# Shaping an antibody Fv against a RelE-family toxin

The site considered here, on a RelE-family toxin from a Capnocytophaga toxin-antitoxin system, poses a problem of mixed chemistry. Its largely helical surface places aromatic and aliphatic side chains among several carboxylates and a lysine, so a binder must cover nonpolar surface without stranding charges away from water. All structures and binding effects described below are computed predictions, and none has been measured.

Target sequence: MKTKWTINAKLALFNTLDYWTERNDSETYSNKIIVETEKALKEIQENPYQKKYYSEKINLYLKIFFKGKFALYYRIIEEETTIWIIDFRSTKQKPLF

Starting Fv: VH: EVQLVESGGGLVQPGGSLRLSCAASEFTSSYIIMSWVRQAPGKGLEWVSVIYGSILEFYADSVKGRFTISRDSSKNTLYLQMNSLRAEDTAVYYCARHLNVAILAYWGQGTLVTVSS VL: DIQMTQPPSPLFASVGDRVTITCRASQSISDKLAWYQQKPGKAPKLLIYKASTLQSGVPSRFSGSGSETEFTLTISSLQPDDFATYYCQQTNTVNITFGQGTKVEIK

Binder residues are marked HC (heavy chain) or LC (light chain), and unmarked residues belong to the target. Numbering runs sequentially along each chain and follows no antibody scheme. Each round applies substitutions to the parent sequence, meaning the best design so far.

## Round 1: HC Y52W + LC K50H + LC T93L

This combination is predicted to be very harmful. In CDR-H2, HC Y52 lies against F14, L17 and I34, whereas the larger tryptophan leaves F14, meets S30 and hydrogen-bonds to N31. The pose shifts, and HC I32 and HC I33 lose their packing. LC H50 gives up a salt bridge to E22, while LC position 93 remains marginal.

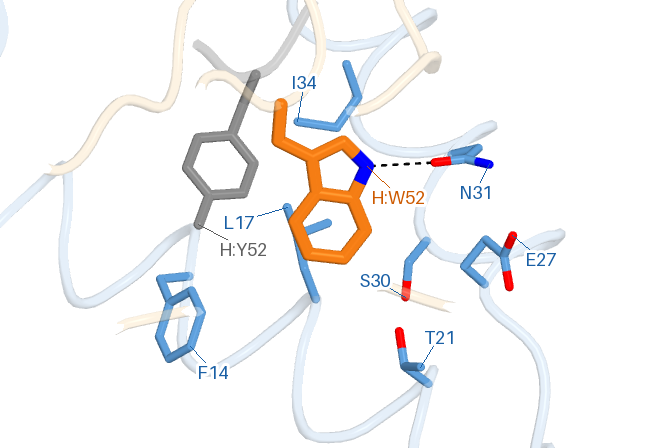
HC Y52W near target F14, L17, N31 and I34, with the old side chain gray, the new one orange and target residues blue. In every panel, a dashed line is a polar contact in that particular model; the discussion ignores those that don't recur across predictions.

## Round 2: HC S54N + HC L99Y + LC K32P

The predicted effect is harmful. HC Y99 gains a hydrogen bond to the D25 backbone, but HC N54 loses the backbone bond to E38. Proline in CDR-L1, having no charge, cannot reproduce the salt bridge from LC K32 to D18.

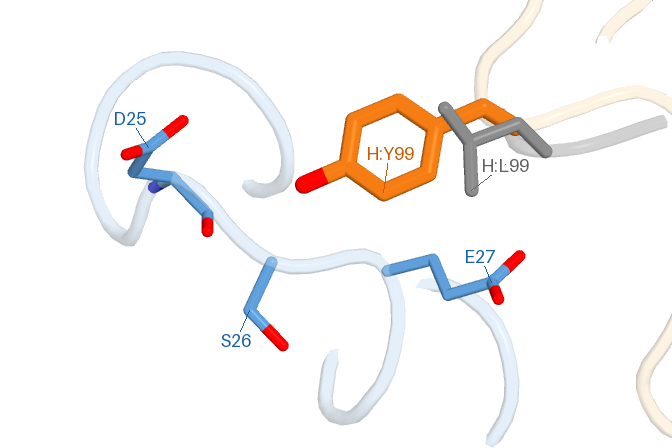
HC L99Y beside target D25, S26 and E27.

## Round 3: HC E57R + LC K32H

These substitutions are predicted to be harmful. HC R57 loses the backbone hydrogen bond to K10, perhaps because like charges repel, and the bond from HC I55 to W5 also disappears. LC H32, shorter than lysine and mostly neutral, only grazes D18 and E22.

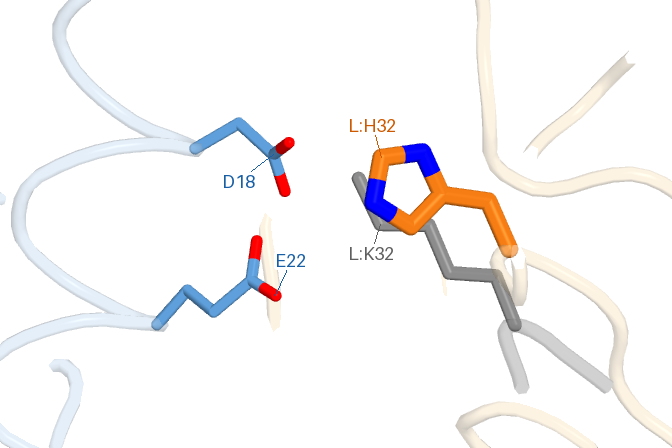
LC K32H with target D18 and E22.

## Round 4: HC L56Y + LC K32Y

Introducing both tyrosines is predicted to be strongly harmful. HC Y56 retains leucine's contacts with W5, K10 and L13 and adds a hydrogen bond to the K10 backbone. However, LC Y32 rests against D18 without pairing its charge, and HC Y52 leaves I34. These losses may outweigh the added bond.

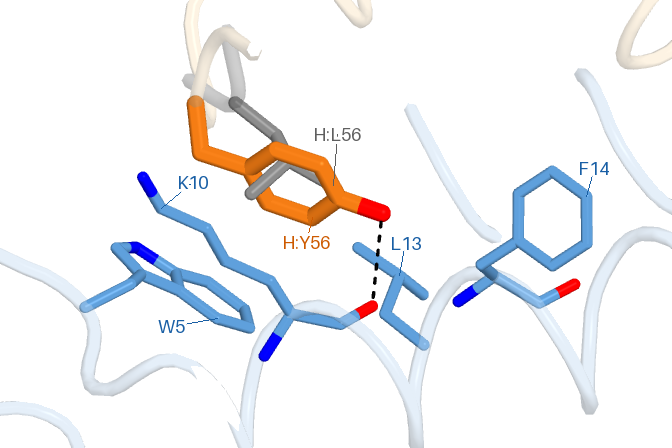
HC L56Y among target W5, K10, L13 and F14.

## Round 5: HC I55V + HC N100L + LC K32R

This set is predicted to be helpful, and all three substitutions enter the parent sequence. In CDR-H3, HC L100 extends asparagine's contact with T21 to S26 and forms a backbone hydrogen bond to E27. HC V55 exchanges a backbone bond to W5 for packing against it, while keeping T37, E38 and L41. LC R32 preserves the D18 salt bridge. Broader packing with the charge pair intact plausibly explains the gain, although no single substitution can be credited.

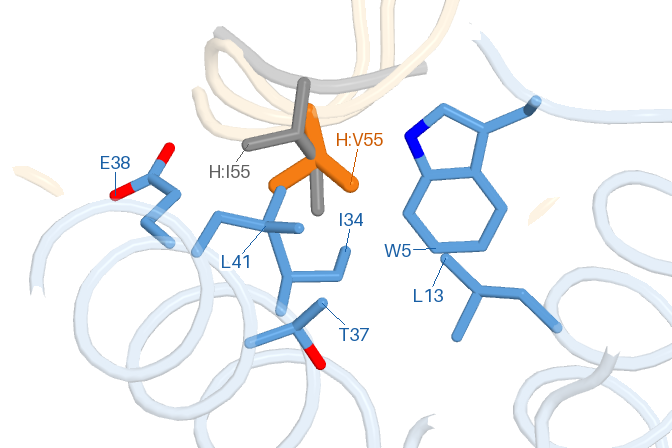
HC I55V with target W5, T37, E38 and L41.

## Round 6: HC G53P + HC F58N + HC L100I

The combination is predicted to be severely harmful. No reliable binding pose emerges, so new contacts cannot explain the result. Proline may constrain CDR-H2, asparagine removes the ring that lies against K10, and isoleucine branches closer to the backbone that bonds to E27.

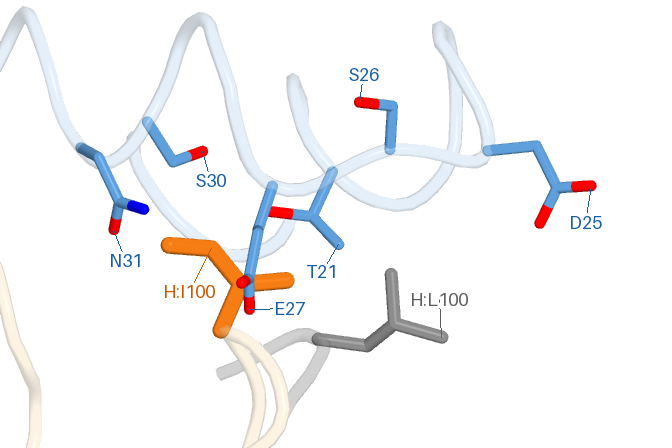
HC L100I, overlaid on the parent pose, near target T21, S26 and E27.

## Round 7: HC I32V + HC L100N

A harmful effect is predicted for this pair. Restoring asparagine keeps T21 but forfeits S26 and the E27 bond, consistent with a useful role for HC L100. In CDR-H1, the shorter HC V32 no longer reaches N31 or I34, which may also contribute.

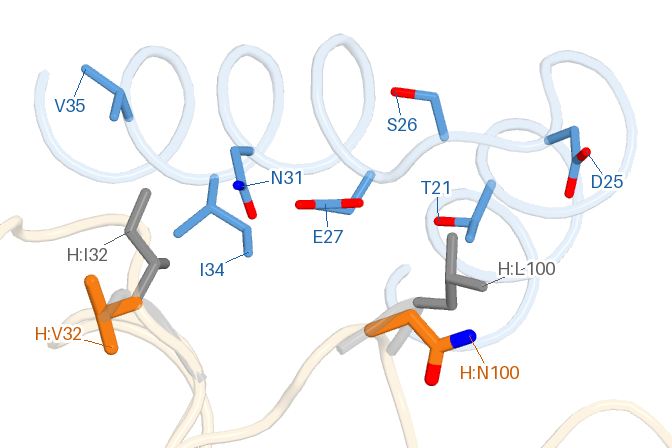
HC L100N + HC I32V with target T21, S26, E27, N31 and I34.

## Round 8: HC R97G + LC R32Q + LC T93A

Together these are predicted to be harmful. HC G97 loses a salt bridge to E27, and LC Q32 trades the D18 bridge for a hydrogen bond to E22, probably poor compensation on an acidic surface. LC A93, like threonine, only brushes F14.

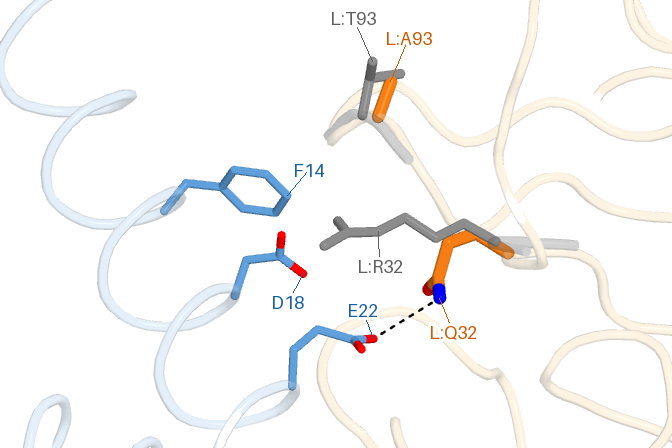
LC R32Q + LC T93A near target F14, D18 and E22.

## Round 9: HC Y52H + HC S54T + LC T93I

This round is predicted to be harmful. The smaller, more polar ring of HC H52 keeps L17 but releases F14 and I34, and HC V55 and HC L56 lose their packing on W5. An extra hydrogen bond from HC T54 to E38 apparently cannot offset the reduced nonpolar coverage. LC I93 stays peripheral.

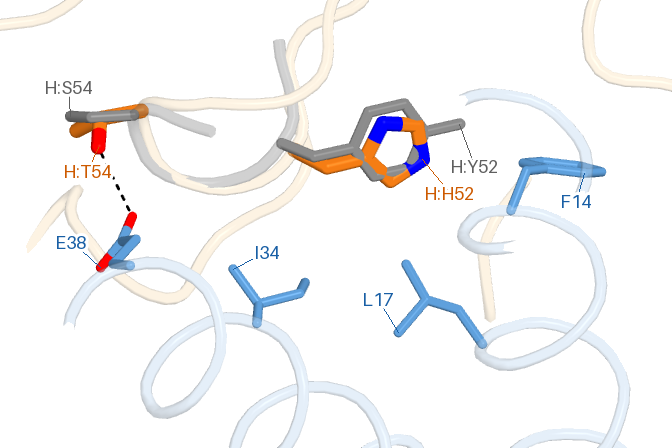
HC Y52H + HC S54T with target F14, L17, I34 and E38.

## Round 10: HC L56R + HC R97Y + HC V101G

The predicted effect is very harmful, and the complex has no dependable pose to interpret. Judging from the parent sequence, arginine brings charge to a position beside W5, K10 and L13, tyrosine removes a counterion for E27, and glycine deletes the side chain covering F14, L17 and T21.

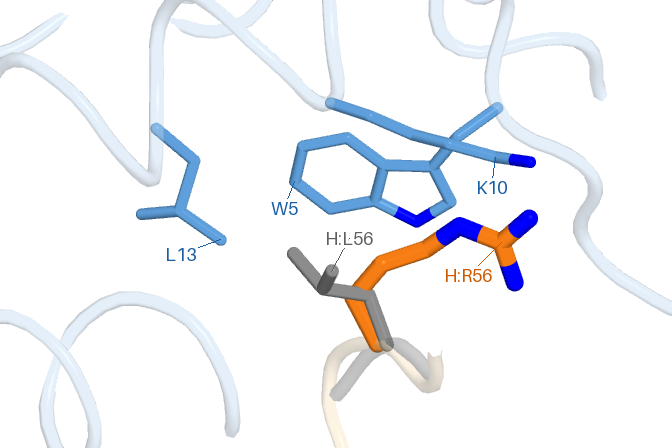
HC L56R beside target W5, K10 and L13.

## Round 11: HC I33V + HC Y52E + HC L99F

These changes are predicted to be highly harmful. HC E52 scarcely meets F14 and L17, as might be expected of a carboxylate facing hydrocarbon. Both it and HC V33 lose I34, while HC F99 has no more purchase on E27 than leucine does.

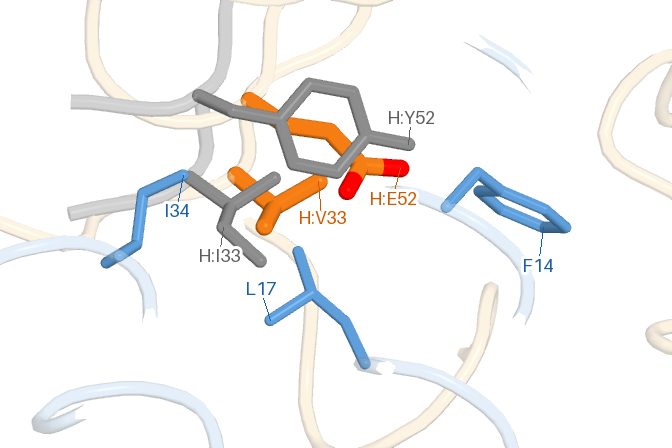
HC Y52E + HC I33V near target F14, L17 and I34.

## Round 12: HC S54P + HC R97F + HC L99I

This set is predicted to be harmless but brings no clear gain, so the parent sequence stands. HC P54 replaces the backbone hydrogen bond to E38 with packing, HC F97 abandons the E27 salt bridge, and HC I99 remains marginal. That bridge thus appears dispensable, which suggests that the lost D18 pairing matters more in round 8.

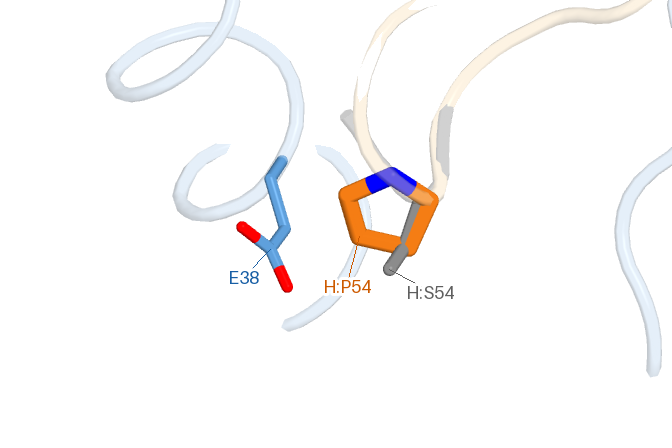
HC S54P beside target E38.

## Round 13: HC Y52R + HC V55S + LC K50R

A strongly harmful effect is predicted. HC R52 finds polar partners in E27 and N31 but leaves F14, and HC S55 retains only W5, losing T37, E38 and L41. HC I32 and HC I33 also disengage, while LC R50 keeps the D25 salt bridge made by the parent's lysine. New polar bonds again seem a poor exchange for packing.

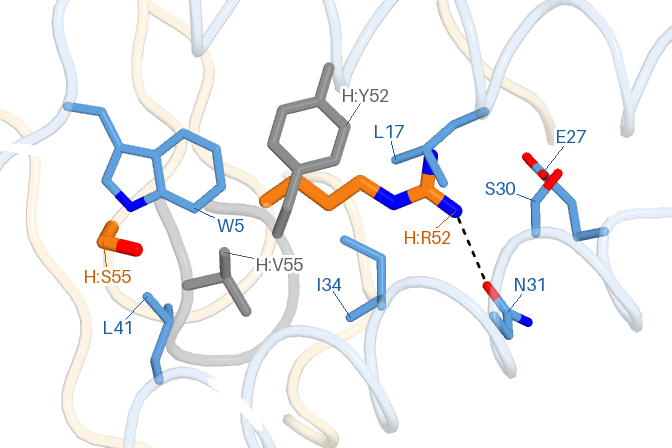
HC Y52R + HC V55S with target W5, L17, E27, N31, I34 and L41.

## Round 14: HC E57D + HC V101L

The pair is predicted to be helpful and is carried forward. HC D57 keeps the backbone hydrogen bond to K10 and adds a salt bridge, suggesting that the shorter acid positions its charge better. HC L101 holds F14 and L17 with a larger aliphatic group and contacts D18 in place of T21. Either substitution, or both, could be responsible.

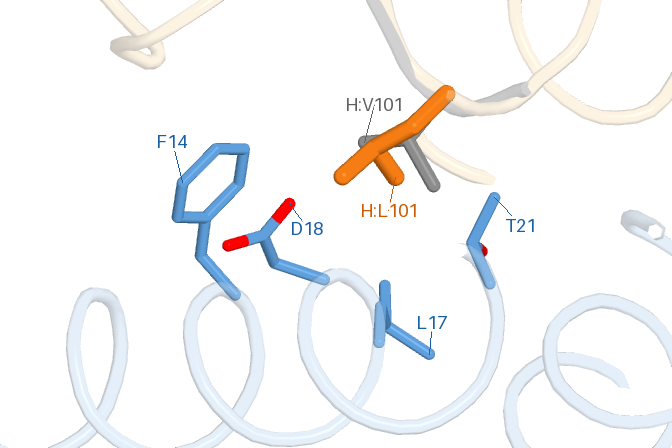
HC V101L among target F14, L17, D18 and T21.

## Round 15: HC I32R + HC S54Y + HC L101Y

These larger side chains are predicted to be harmful in combination. HC Y101 leaves F14, L17 and D18 to pack against and hydrogen-bond with E22, possibly because its ring does not fit leucine's place. HC R32 keeps N31 but loses I34, while HC Y54 adds packing on E38.

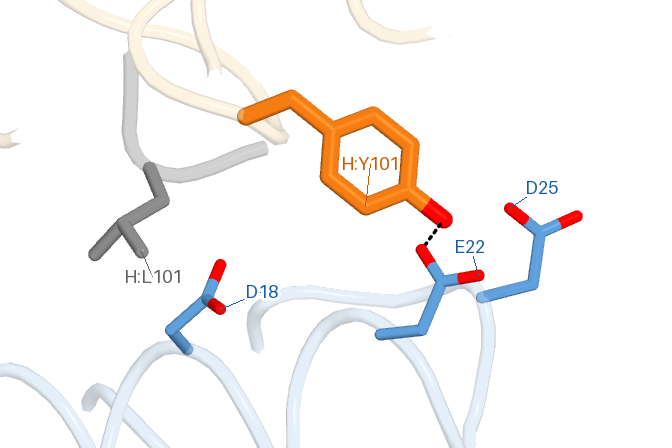
HC L101Y near target D18, E22 and D25, with the parent overlaid on the variant's pose.

## Round 16: HC L56I + LC V94A + LC N95Y

Predicted to be helpful, these substitutions are all retained. HC I56 meets W5, K10 and L13 just as leucine does, and LC A94 maintains the CDR-L3 contact with F14. LC Y95 lightly touches I7 and L11, where asparagine has no stable partner. Such small differences in contact do not clearly explain the improvement.

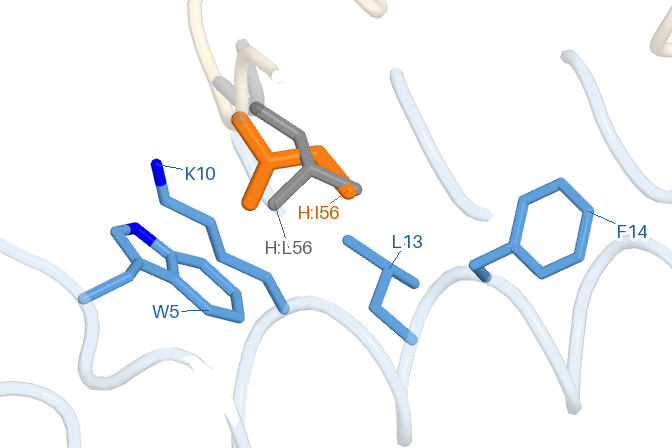
HC L56I with target W5, K10, L13 and F14.

## The resulting design and what the target favors

The best design is the product of round 16, carrying HC I55V + HC L56I + HC E57D + HC N100L + HC V101L + LC K32R + LC V94A + LC N95Y. It is predicted to be far better than the starting Fv, and its interface is modelled with confidence.

Final Fv: VH: EVQLVESGGGLVQPGGSLRLSCAASEFTSSYIIMSWVRQAPGKGLEWVSVIYGSVIDFYADSVKGRFTISRDSSKNTLYLQMNSLRAEDTAVYYCARHLLLAILAYWGQGTLVTVSS VL: DIQMTQPPSPLFASVGDRVTITCRASQSISDRLAWYQQKPGKAPKLLIYKASTLQSGVPSRFSGSGSETEFTLTISSLQPDDFATYYCQQTNTAYITFGQGTKVEIK

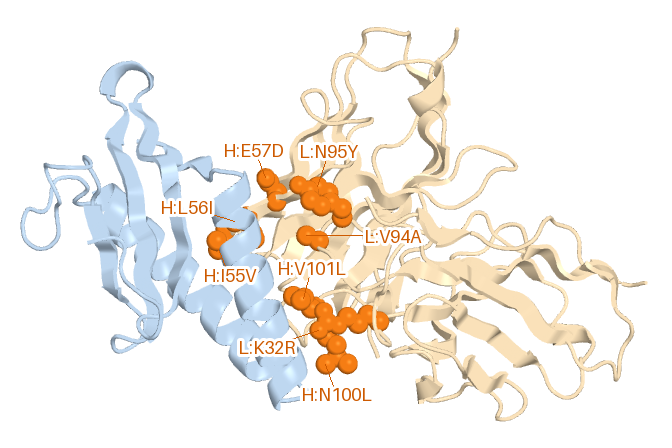
The final complex, with the target pale blue, the binder pale orange and side chains that differ from the start as orange spheres.

Because every round changes several residues, preferences at single positions are inferences. The predictions favor continuous nonpolar cover over F14, L17 and I34, supplied by HC Y52, the isoleucines at HC positions 32 and 33, and an aliphatic residue such as leucine at HC position 101. They likewise favor moderately sized aliphatic side chains nearby: HC V55 and HC I56 against W5, and HC L100 against T21 and S26. The ring of HC F58 covers I7, K10 and L11.

Around this core, the predictions favor complementary charge, with HC D57 facing K10, LC R32 facing D18 and E22, and LC K50 facing D25. HC positions 54, 97 and 99 appear more tolerant. The predictions disfavor designs that replace HC Y52, remove the positive charge at LC position 32, or put charged, polar or bulky aromatic groups in the aliphatic positions that carry the interface, even when new hydrogen bonds result.